Target, a nuclear transport factor 2 family protein from Pseudomonadota: MTTTSSSPALQTVERFLEHIFRGETAQAMALVAPQAAFVGARAEGHPRIAFQGRFTGPEGAQRFFTAFGEALEPGEFEITGRFGEGEHAALYGRLRHRSRATGRDFASDWALVCRVRDGQLHFYHFYEDTAALEVALGVAPEAAIAA

Starting binder, a 126-residue nanobody: QVQLQESGGGLVQPGGSLRLSCAASGFTFSRNIMYWVRQAPEKGLEWVSTIFPGGRTTYYKDSVKGRFTVSRDNAKNTLYLQMNSLKPEDAAQYYCAKQRSKSLVGDVTDEKNIYRGQGTQVTVSS

Predicted structure:
Amino acid sequence: MTTTSSSPALQTVERFLEHIFRGETAQAMALVAPQAAFVGARAEGHPRIAFQGRFTGPEGAQRFFTAFGEALEPGEFEITGRFGEGEHAALYGRLRHRSRATGRDFASDWALVCRVRDGQLHFYHFYEDTAALEVALGVAPEAAIAA
Amino acid sequence: QVQLQESGGGLVQPGGSLRLSCAASGFTFSRNIMYWVRQAPEKGLEWVSTIFPGGRTTYYKDSVKGRFTVSRDNAKNTLYLQMNSLKPEDAAQYYCAKQRSKSLVGDVTDEKNIYRGQGTQVTVSS
Repeated sequence: MTTTSSSPALQTVERFLEHIFRGETAQAMALVAPQAAFVGARAEGHPRIAFQGRFTGPEGAQRFFTAFGEALEPGEFEITGRFGEGEHAALYGRLRHRSRATGRDFASDWALVCRVRDGQLHFYHFYEDTAALEVALGVAPEAAIAA
Repeated sequence: QVQLQESGGGLVQPGGSLRLSCAASGFTFSRNIMYWVRQAPEKGLEWVSTIFPGGRTTYYKDSVKGRFTVSRDNAKNTLYLQMNSLKPEDAAQYYCAKQRSKSLVGDVTDEKNIYRGQGTQVTVSS
């Protein structure tokens, strides 16, 4: 992917993620537009997974990452591909985290789709293997597991 | 109680090298993201590097990329920072840190959000 350094949208998303992983929460949130939509996996969410669903603006994004960390111990997070075009950016890779509730590993491919305007995130949708996540967190349907 | 103790600082010439160490206790070191932060005179805390529990996911401040390497030995509960090609602007008190919260939330450059040790001084002069 040859456009990583030349895509302003991709650069903004990469800066956002770097601020998060650098522990620079205020600087990360400054890149979030007031009405930005942050979506964790399923837009309708899950009643027992607090980081799924829709979150609005910088305060919502902060709640999204807070809920993530309360449920999962971050382990490894690898970006294996990325590209940007116009206002759009996408990244993908592999992750491995540990469920705080169960001690189980959660390993997943992941994807991130974003929209950026005027140097700010307006849309941030993180995708991962939700079936594996539900098993790892101990919230998978019992009937489905038993069948 | 969380305890962090930095060591390995000293006086070096520009272009020199130092290896900082941080001994950790009072928490499960191997399950925590760890950070290096630094503070130069008359400046606030500045983030330097992040390392994830597995030791493979790392991040660096742009000005130190290619010169500094963060690593960890989870069996010894020790965090390291190898600093090569040191510059005068790298002179600072260096701290290892962990966030007080369980997540990626809470600025590591705000002392209220982190645990850190007393630090170790790095001085770079010709």

The site spans two helical stretches of the target, around F21–A26 and Q62–E70, and the strand E73–F77, with R98 and R100 nearby. The binder's CDR1 sits by the start of that strand, CDR2 lies along the strand and against target F21, and CDR3 reaches across both helical stretches. Numbering is sequential along each chain and follows no antibody scheme. All structures and outcomes here are computed rather than measured, so real binding may differ.

Each round mutates the parent, meaning the best design so far.

## Round 1: T57N

Problem: Binder T57, in CDR2, hydrogen-bonds to target E76. Which direction does predicted binding move with T57N?

Solution: Upward, and this variant becomes the parent. N57 hydrogen-bonds to the backbone of target F77 instead, while binder V105 loses contact with target F65. The amide probably reaches a better partner on the strand than the hydroxyl does.

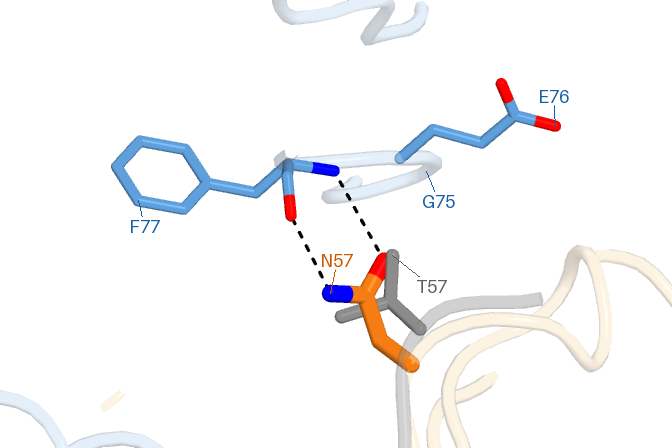
T57N beside target G75, E76 and F77, with the old side chain gray, the new one orange and target residues blue. Only one of the repeated predictions is pictured each time, with dashes for its possible hydrogen bonds; the discussion ignores those that don't recur across predictions.

## Round 2: R31Q

Problem: Binder R31, in CDR1, rests against target E73 and R98, close to the latter's like charge. Say whether R31Q raises predicted binding.

Solution: It doesn't; it lowers it. Q31 keeps only the E73 contact, and target F65 now touches binder V105 in place of L104. Removing the repulsion apparently fails to repay the lost packing with R98 and the lost attraction to E73.

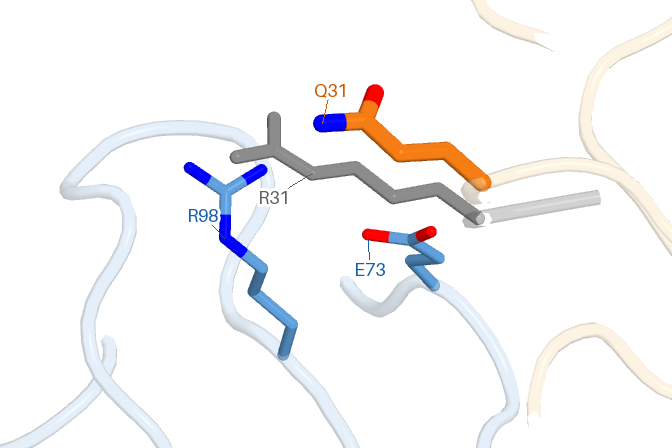
R31Q with target E73 and R98.

## Round 3: D107G

Problem: Binder D107, in CDR3, hydrogen-bonds to the backbone of target T25 and A26 and leans on T25. Would swapping the parent for the D107G variant be expected to improve our hit?

Solution: No, it is a large setback. G107 only grazes target G23 and T25, and binder V108 stops packing against G23. The carboxylate likely anchors the loop to the target backbone, which glycine has no side chain to do.

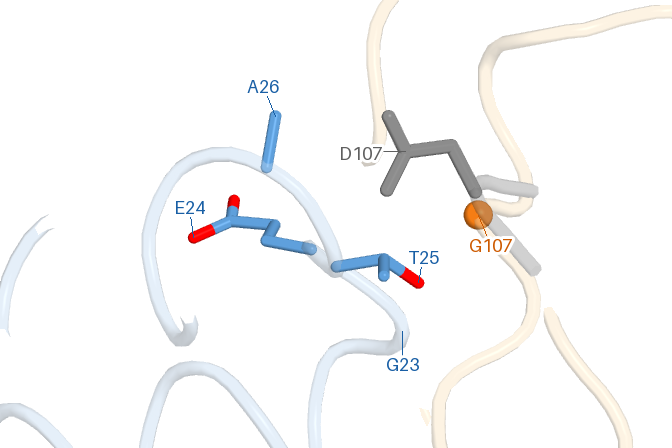
D107G with target G23, E24, T25 and A26.

## Round 4: R31S

Problem: The parent still has R31 against target E73 and R98. What is the net effect of R31S on modelled binding?

Solution: Essentially none, so the parent stays. S31 gives up the packing but hydrogen-bonds to target E73. That bond, which glutamine does not make, may offset the loss.

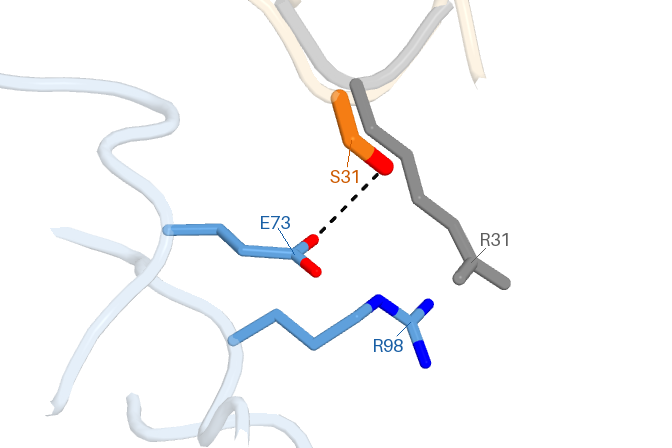
R31S with target E73 and R98.

## Round 5: Y35N

Problem: Binder Y35, in CDR1, only brushes target F21, R22 and G23. Summarise the predicted binding consequence of Y35N.

Solution: Greatly reduced binding, and the binder can no longer be placed reliably on the target. Such light contacts do not explain the loss. The ring may support the surrounding binder loops.

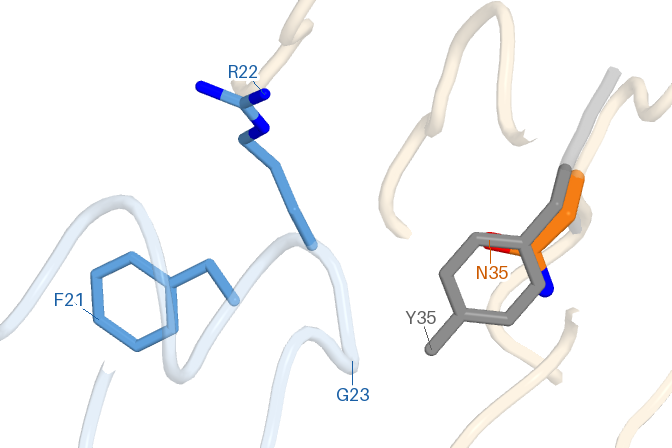
Y35N with target F21, R22 and G23.

## Round 6: Y59D

Problem: Binder Y59, in CDR2, lies against target F21. Is the binder predicted to bind better with Y59D?

Solution: No, far worse, and no trustworthy arrangement of the complex emerges. A short, charged side chain is probably a poor replacement for an aromatic ring beside a hydrophobic phenylalanine.

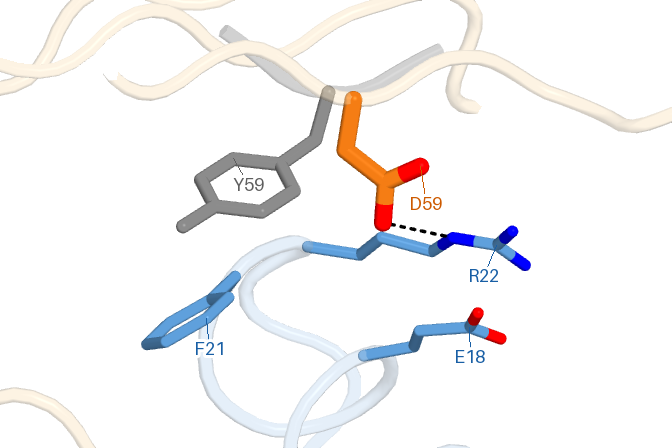
Y59D with target E18, F21 and R22.

## Round 7: R56K

Problem: Binder R56, in CDR2, makes marginal contact with target E76. Which way does computed binding move with R56K?

Solution: Nowhere; it stays about flat, and R56 is retained. K56 meets E76 just as lightly. Both side chains are long and positive, which plausibly makes them interchangeable here.

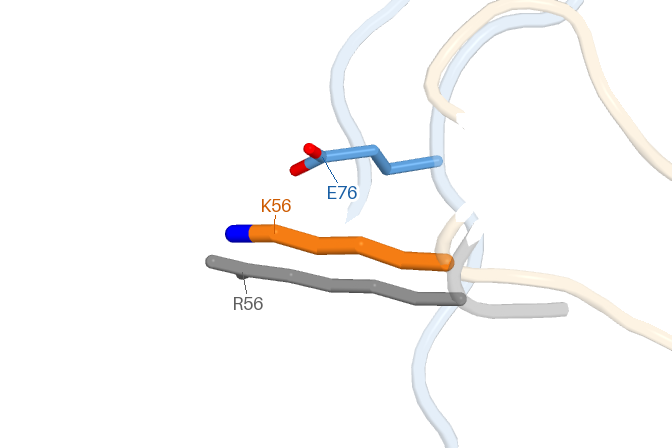
R56K with target E76.

## Round 8: R31H/T109A

Problem: Binder R31 touches target E73 and R98, while T109, in CDR3, has no lasting target contact. Say whether R31H/T109A raises predicted binding.

Solution: It does, and both mutations join the parent. H31 packs against and hydrogen-bonds to both E73 and R98, while A109 stays clear of the target. A mostly neutral histidine may combine arginine's packing with serine's hydrogen bonding, without the repulsion. Neither mutation is tested alone, however, so the credit belongs to the pair.

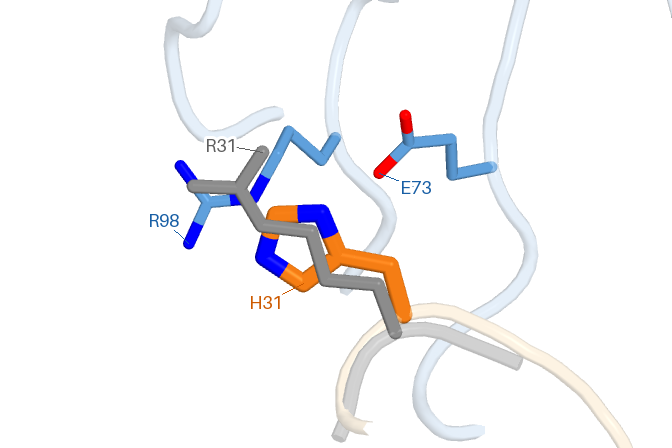
R31H with target E73 and R98.

## Round 9: I33V/P53L

Problem: Binder I33, in CDR1, sits on target P74, and binder P53, in CDR2, covers P74 and G75. Would trading the parent for I33V/P53L improve predicted binding?

Solution: No, it is a major setback. V33 keeps P74 and adds a backbone hydrogen bond to target E73. L53 touches target E73, P74 and G75 and bonds backbone to backbone with P74. Binder F52 and N57 gain strand contacts, but H31 loses its bond to E73. The added contacts do not account for the result; losing proline's rigidity may unsettle the fit, though either mutation could be responsible.

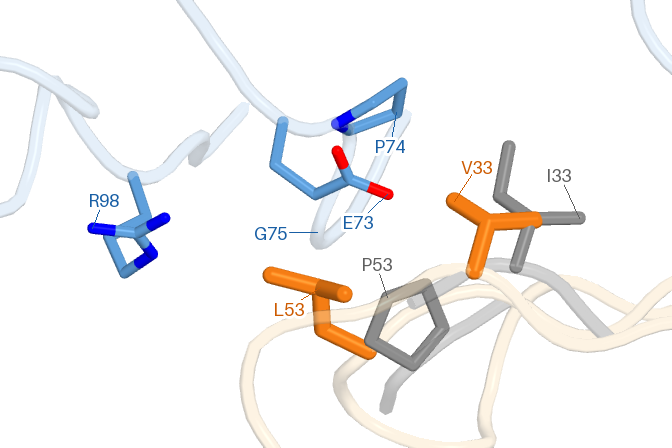
I33V/P53L with target E73, P74, G75 and R98.

## Round 10: Y59M/V105S

Problem: Binder Y59 contacts target F21, and binder V105, in CDR3, nestles against target T25 and Q62. What net effect on binding is expected from Y59M/V105S?

Solution: A large net loss. M59 touches target E18, F21 and R22, S105 hydrogen-bonds to target T66, and binder D107 gains contact with target E24. The cost may come from losing the aromatic ring, valine's packing, or both.

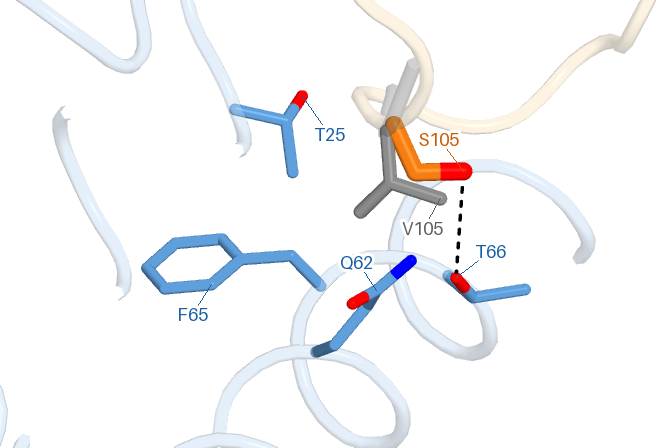
V105S with target T25, Q62, F65 and T66.

## Round 11: V105Y

Problem: The parent keeps V105 against target T25 and Q62. Summarise the modelled binding consequence of V105Y.

Solution: Reduced binding. Y105 lies on target T66 instead. Binder Y60 gains a backbone hydrogen bond to target R22, and binder D107 meets target E24. The ring seems too bulky for valine's niche.

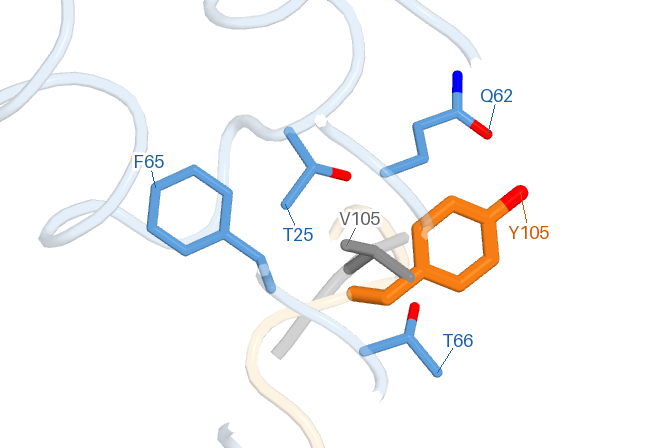
V105Y with target T25, Q62, F65 and T66.

## Round 12: G106A

Problem: Binder G106, in CDR3, hydrogen-bonds through its backbone to target T25. Is binding predicted to be better with G106A?

Solution: No, worse. A106 keeps the bond, and binder V105 and D107 even add contacts with T25, so the contacts leave the loss unexplained. The loop may need a backbone shape that glycine adopts more easily.

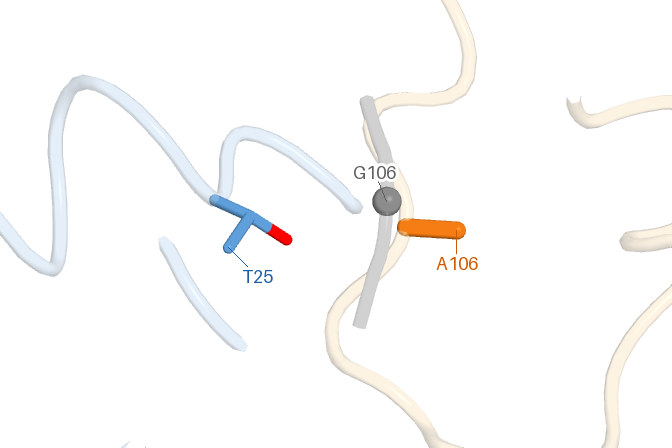
G106A with target T25.

## Round 13: L104T

Problem: Binder L104, in CDR3, presses against target F68 and P74. In which direction does L104T move predicted binding?

Solution: Steeply downward. T104 keeps P74 but no longer reaches F68, while binder D107 gains packing with target T25. Threonine is probably too short and polar for this hydrophobic patch.

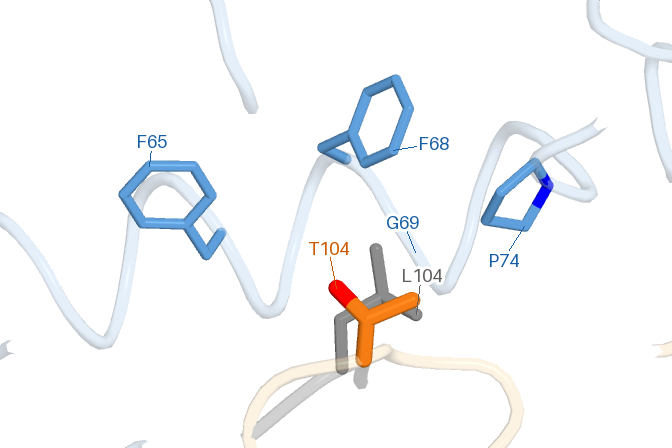
L104T with target F65, F68, G69 and P74.

## Round 14: V105E

Problem: Binder V105 offers a nonpolar surface to target T25 and Q62. Say whether V105E raises computed binding.

Solution: It doesn't; it lowers it. E105 only skims target T25, Q62 and T66, although binder F52, N57 and L104 gain contacts with target G75, F77 and I20, respectively. Glutamate likely prefers water and, like serine and tyrosine, gives up valine's close fit.

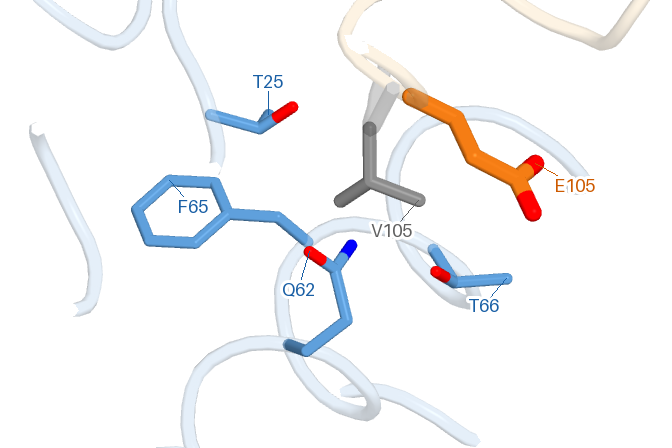
V105E with target T25, Q62, F65 and T66.

## Round 15: Q99R

Problem: Binder Q99, in CDR3, has no persistent contact with the target. Would replacing the parent with the Q99R variant be expected to improve our hit?

Solution: Yes, it is an improvement and becomes the parent. R99 lightly touches target G23 and T25, and binder framework residue K65 forms a salt bridge with target E18. With so little direct contact, arginine may act indirectly, by adjusting the loop or the binder's seating.

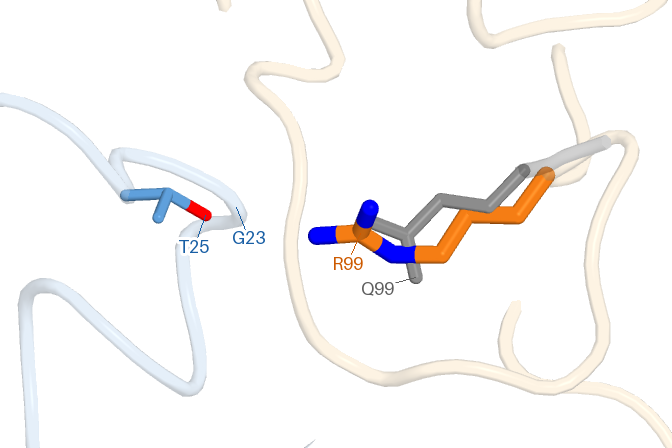
Q99R with target G23 and T25.

## Round 16: V105I

Problem: In the new parent, V105 still meets target T25 and Q62. What is the net effect of V105I on predicted binding?

Solution: No appreciable effect, so valine stays. I105 keeps both contacts and adds target F65, while the bridge from binder K65 to target E18 disappears. Isoleucine is presumably tolerated because it shares valine's branched, nonpolar shape.

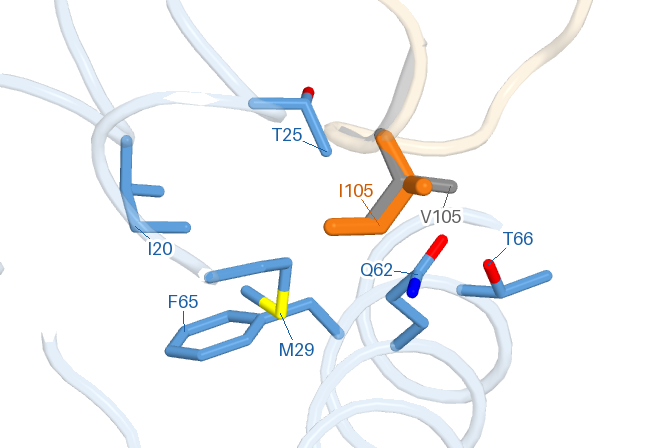
V105I with target residues including T25, Q62 and F65.

## Round 17: D107G

Problem: Binder D107 still hydrogen-bonds to the backbone of target T25 and A26, in a parent that has since gained R31H/Q99R/T109A. Summarise the predicted binding consequence of D107G here.

Solution: Sharply reduced binding again. G107 hardly reaches target G23 and T25, and binder K65 loses its bridge to target E18. A large loss in two different parents suggests that the aspartate's bonds are central to the interface.

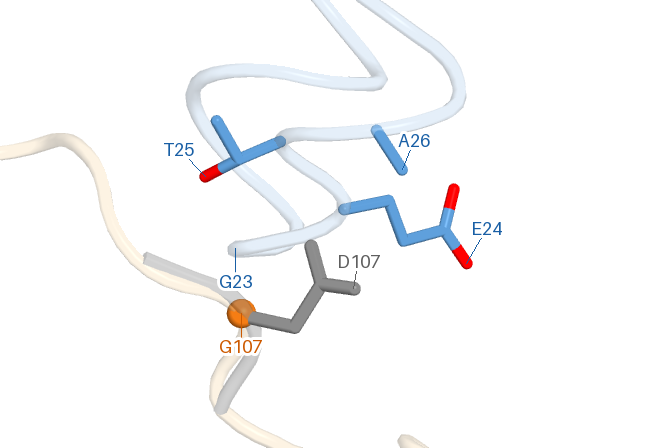
D107G with target G23, E24, T25 and A26.

## Round 18: K112G

Problem: Binder K112, in CDR3, makes no stable target contact. Is the binder expected to bind better with K112G?

Solution: No, about the same, and the parent stands. G112 also stays off the target, while binder V105 picks up target F65. The lysine side chain appears to contribute little.

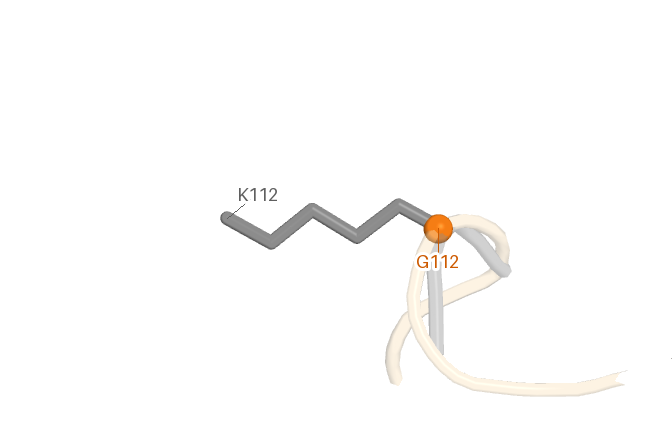
K112G, with no target residue near enough to be drawn.

## The design and its lessons

The best design carries R31H/T57N/Q99R/T109A: QVQLQESGGGLVQPGGSLRLSCAASGFTFSHNIMYWVRQAPEKGLEWVSTIFPGGRNTYYKDSVKGRFTVSRDNAKNTLYLQMNSLKPEDAAQYYCAKRRSKSLVGDVADEKNIYRGQGTQVTVSS

It is predicted to bind far better than the starting nanobody, and its interface is modelled with confidence.

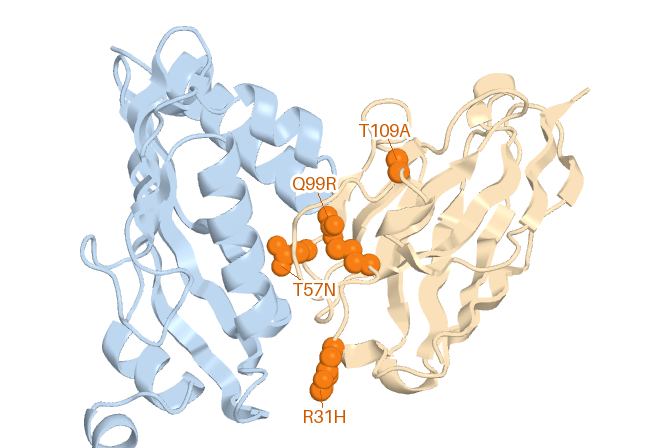
The whole final complex, with the target pale blue, the binder pale orange and the R31H/T57N/Q99R/T109A side chains as orange spheres.

The predictions favor a binder that grips the target backbone from G23 to A26 with CDR3, using aspartate at 107, glycine at 106 and the backbone of V108. Beside these, they favor leucine at binder position 104 for target F65, F68 and P74, and valine or isoleucine at 105 for target T25 and Q62. The binder's aromatic F52 and Y59 cover target F21, and Y35 is worth keeping despite its slight contact.

Along the target strand, the preferred side chains are polar: asparagine at binder position 57 for the F77 backbone, and histidine at 31, tested only alongside T109A, for E73 and R98. Arginine is favored at binder position 99, while R56K and K112G make little difference.

The predictions argue against stripping the binder's D107 side chain, shortening L104, enlarging G106, putting a charged or aromatic residue at 105 or glutamine at 31, replacing Y35 or Y59 with small polar residues, and combining I33V with P53L. Extra contacts elsewhere do not reliably make up for disturbing these positions.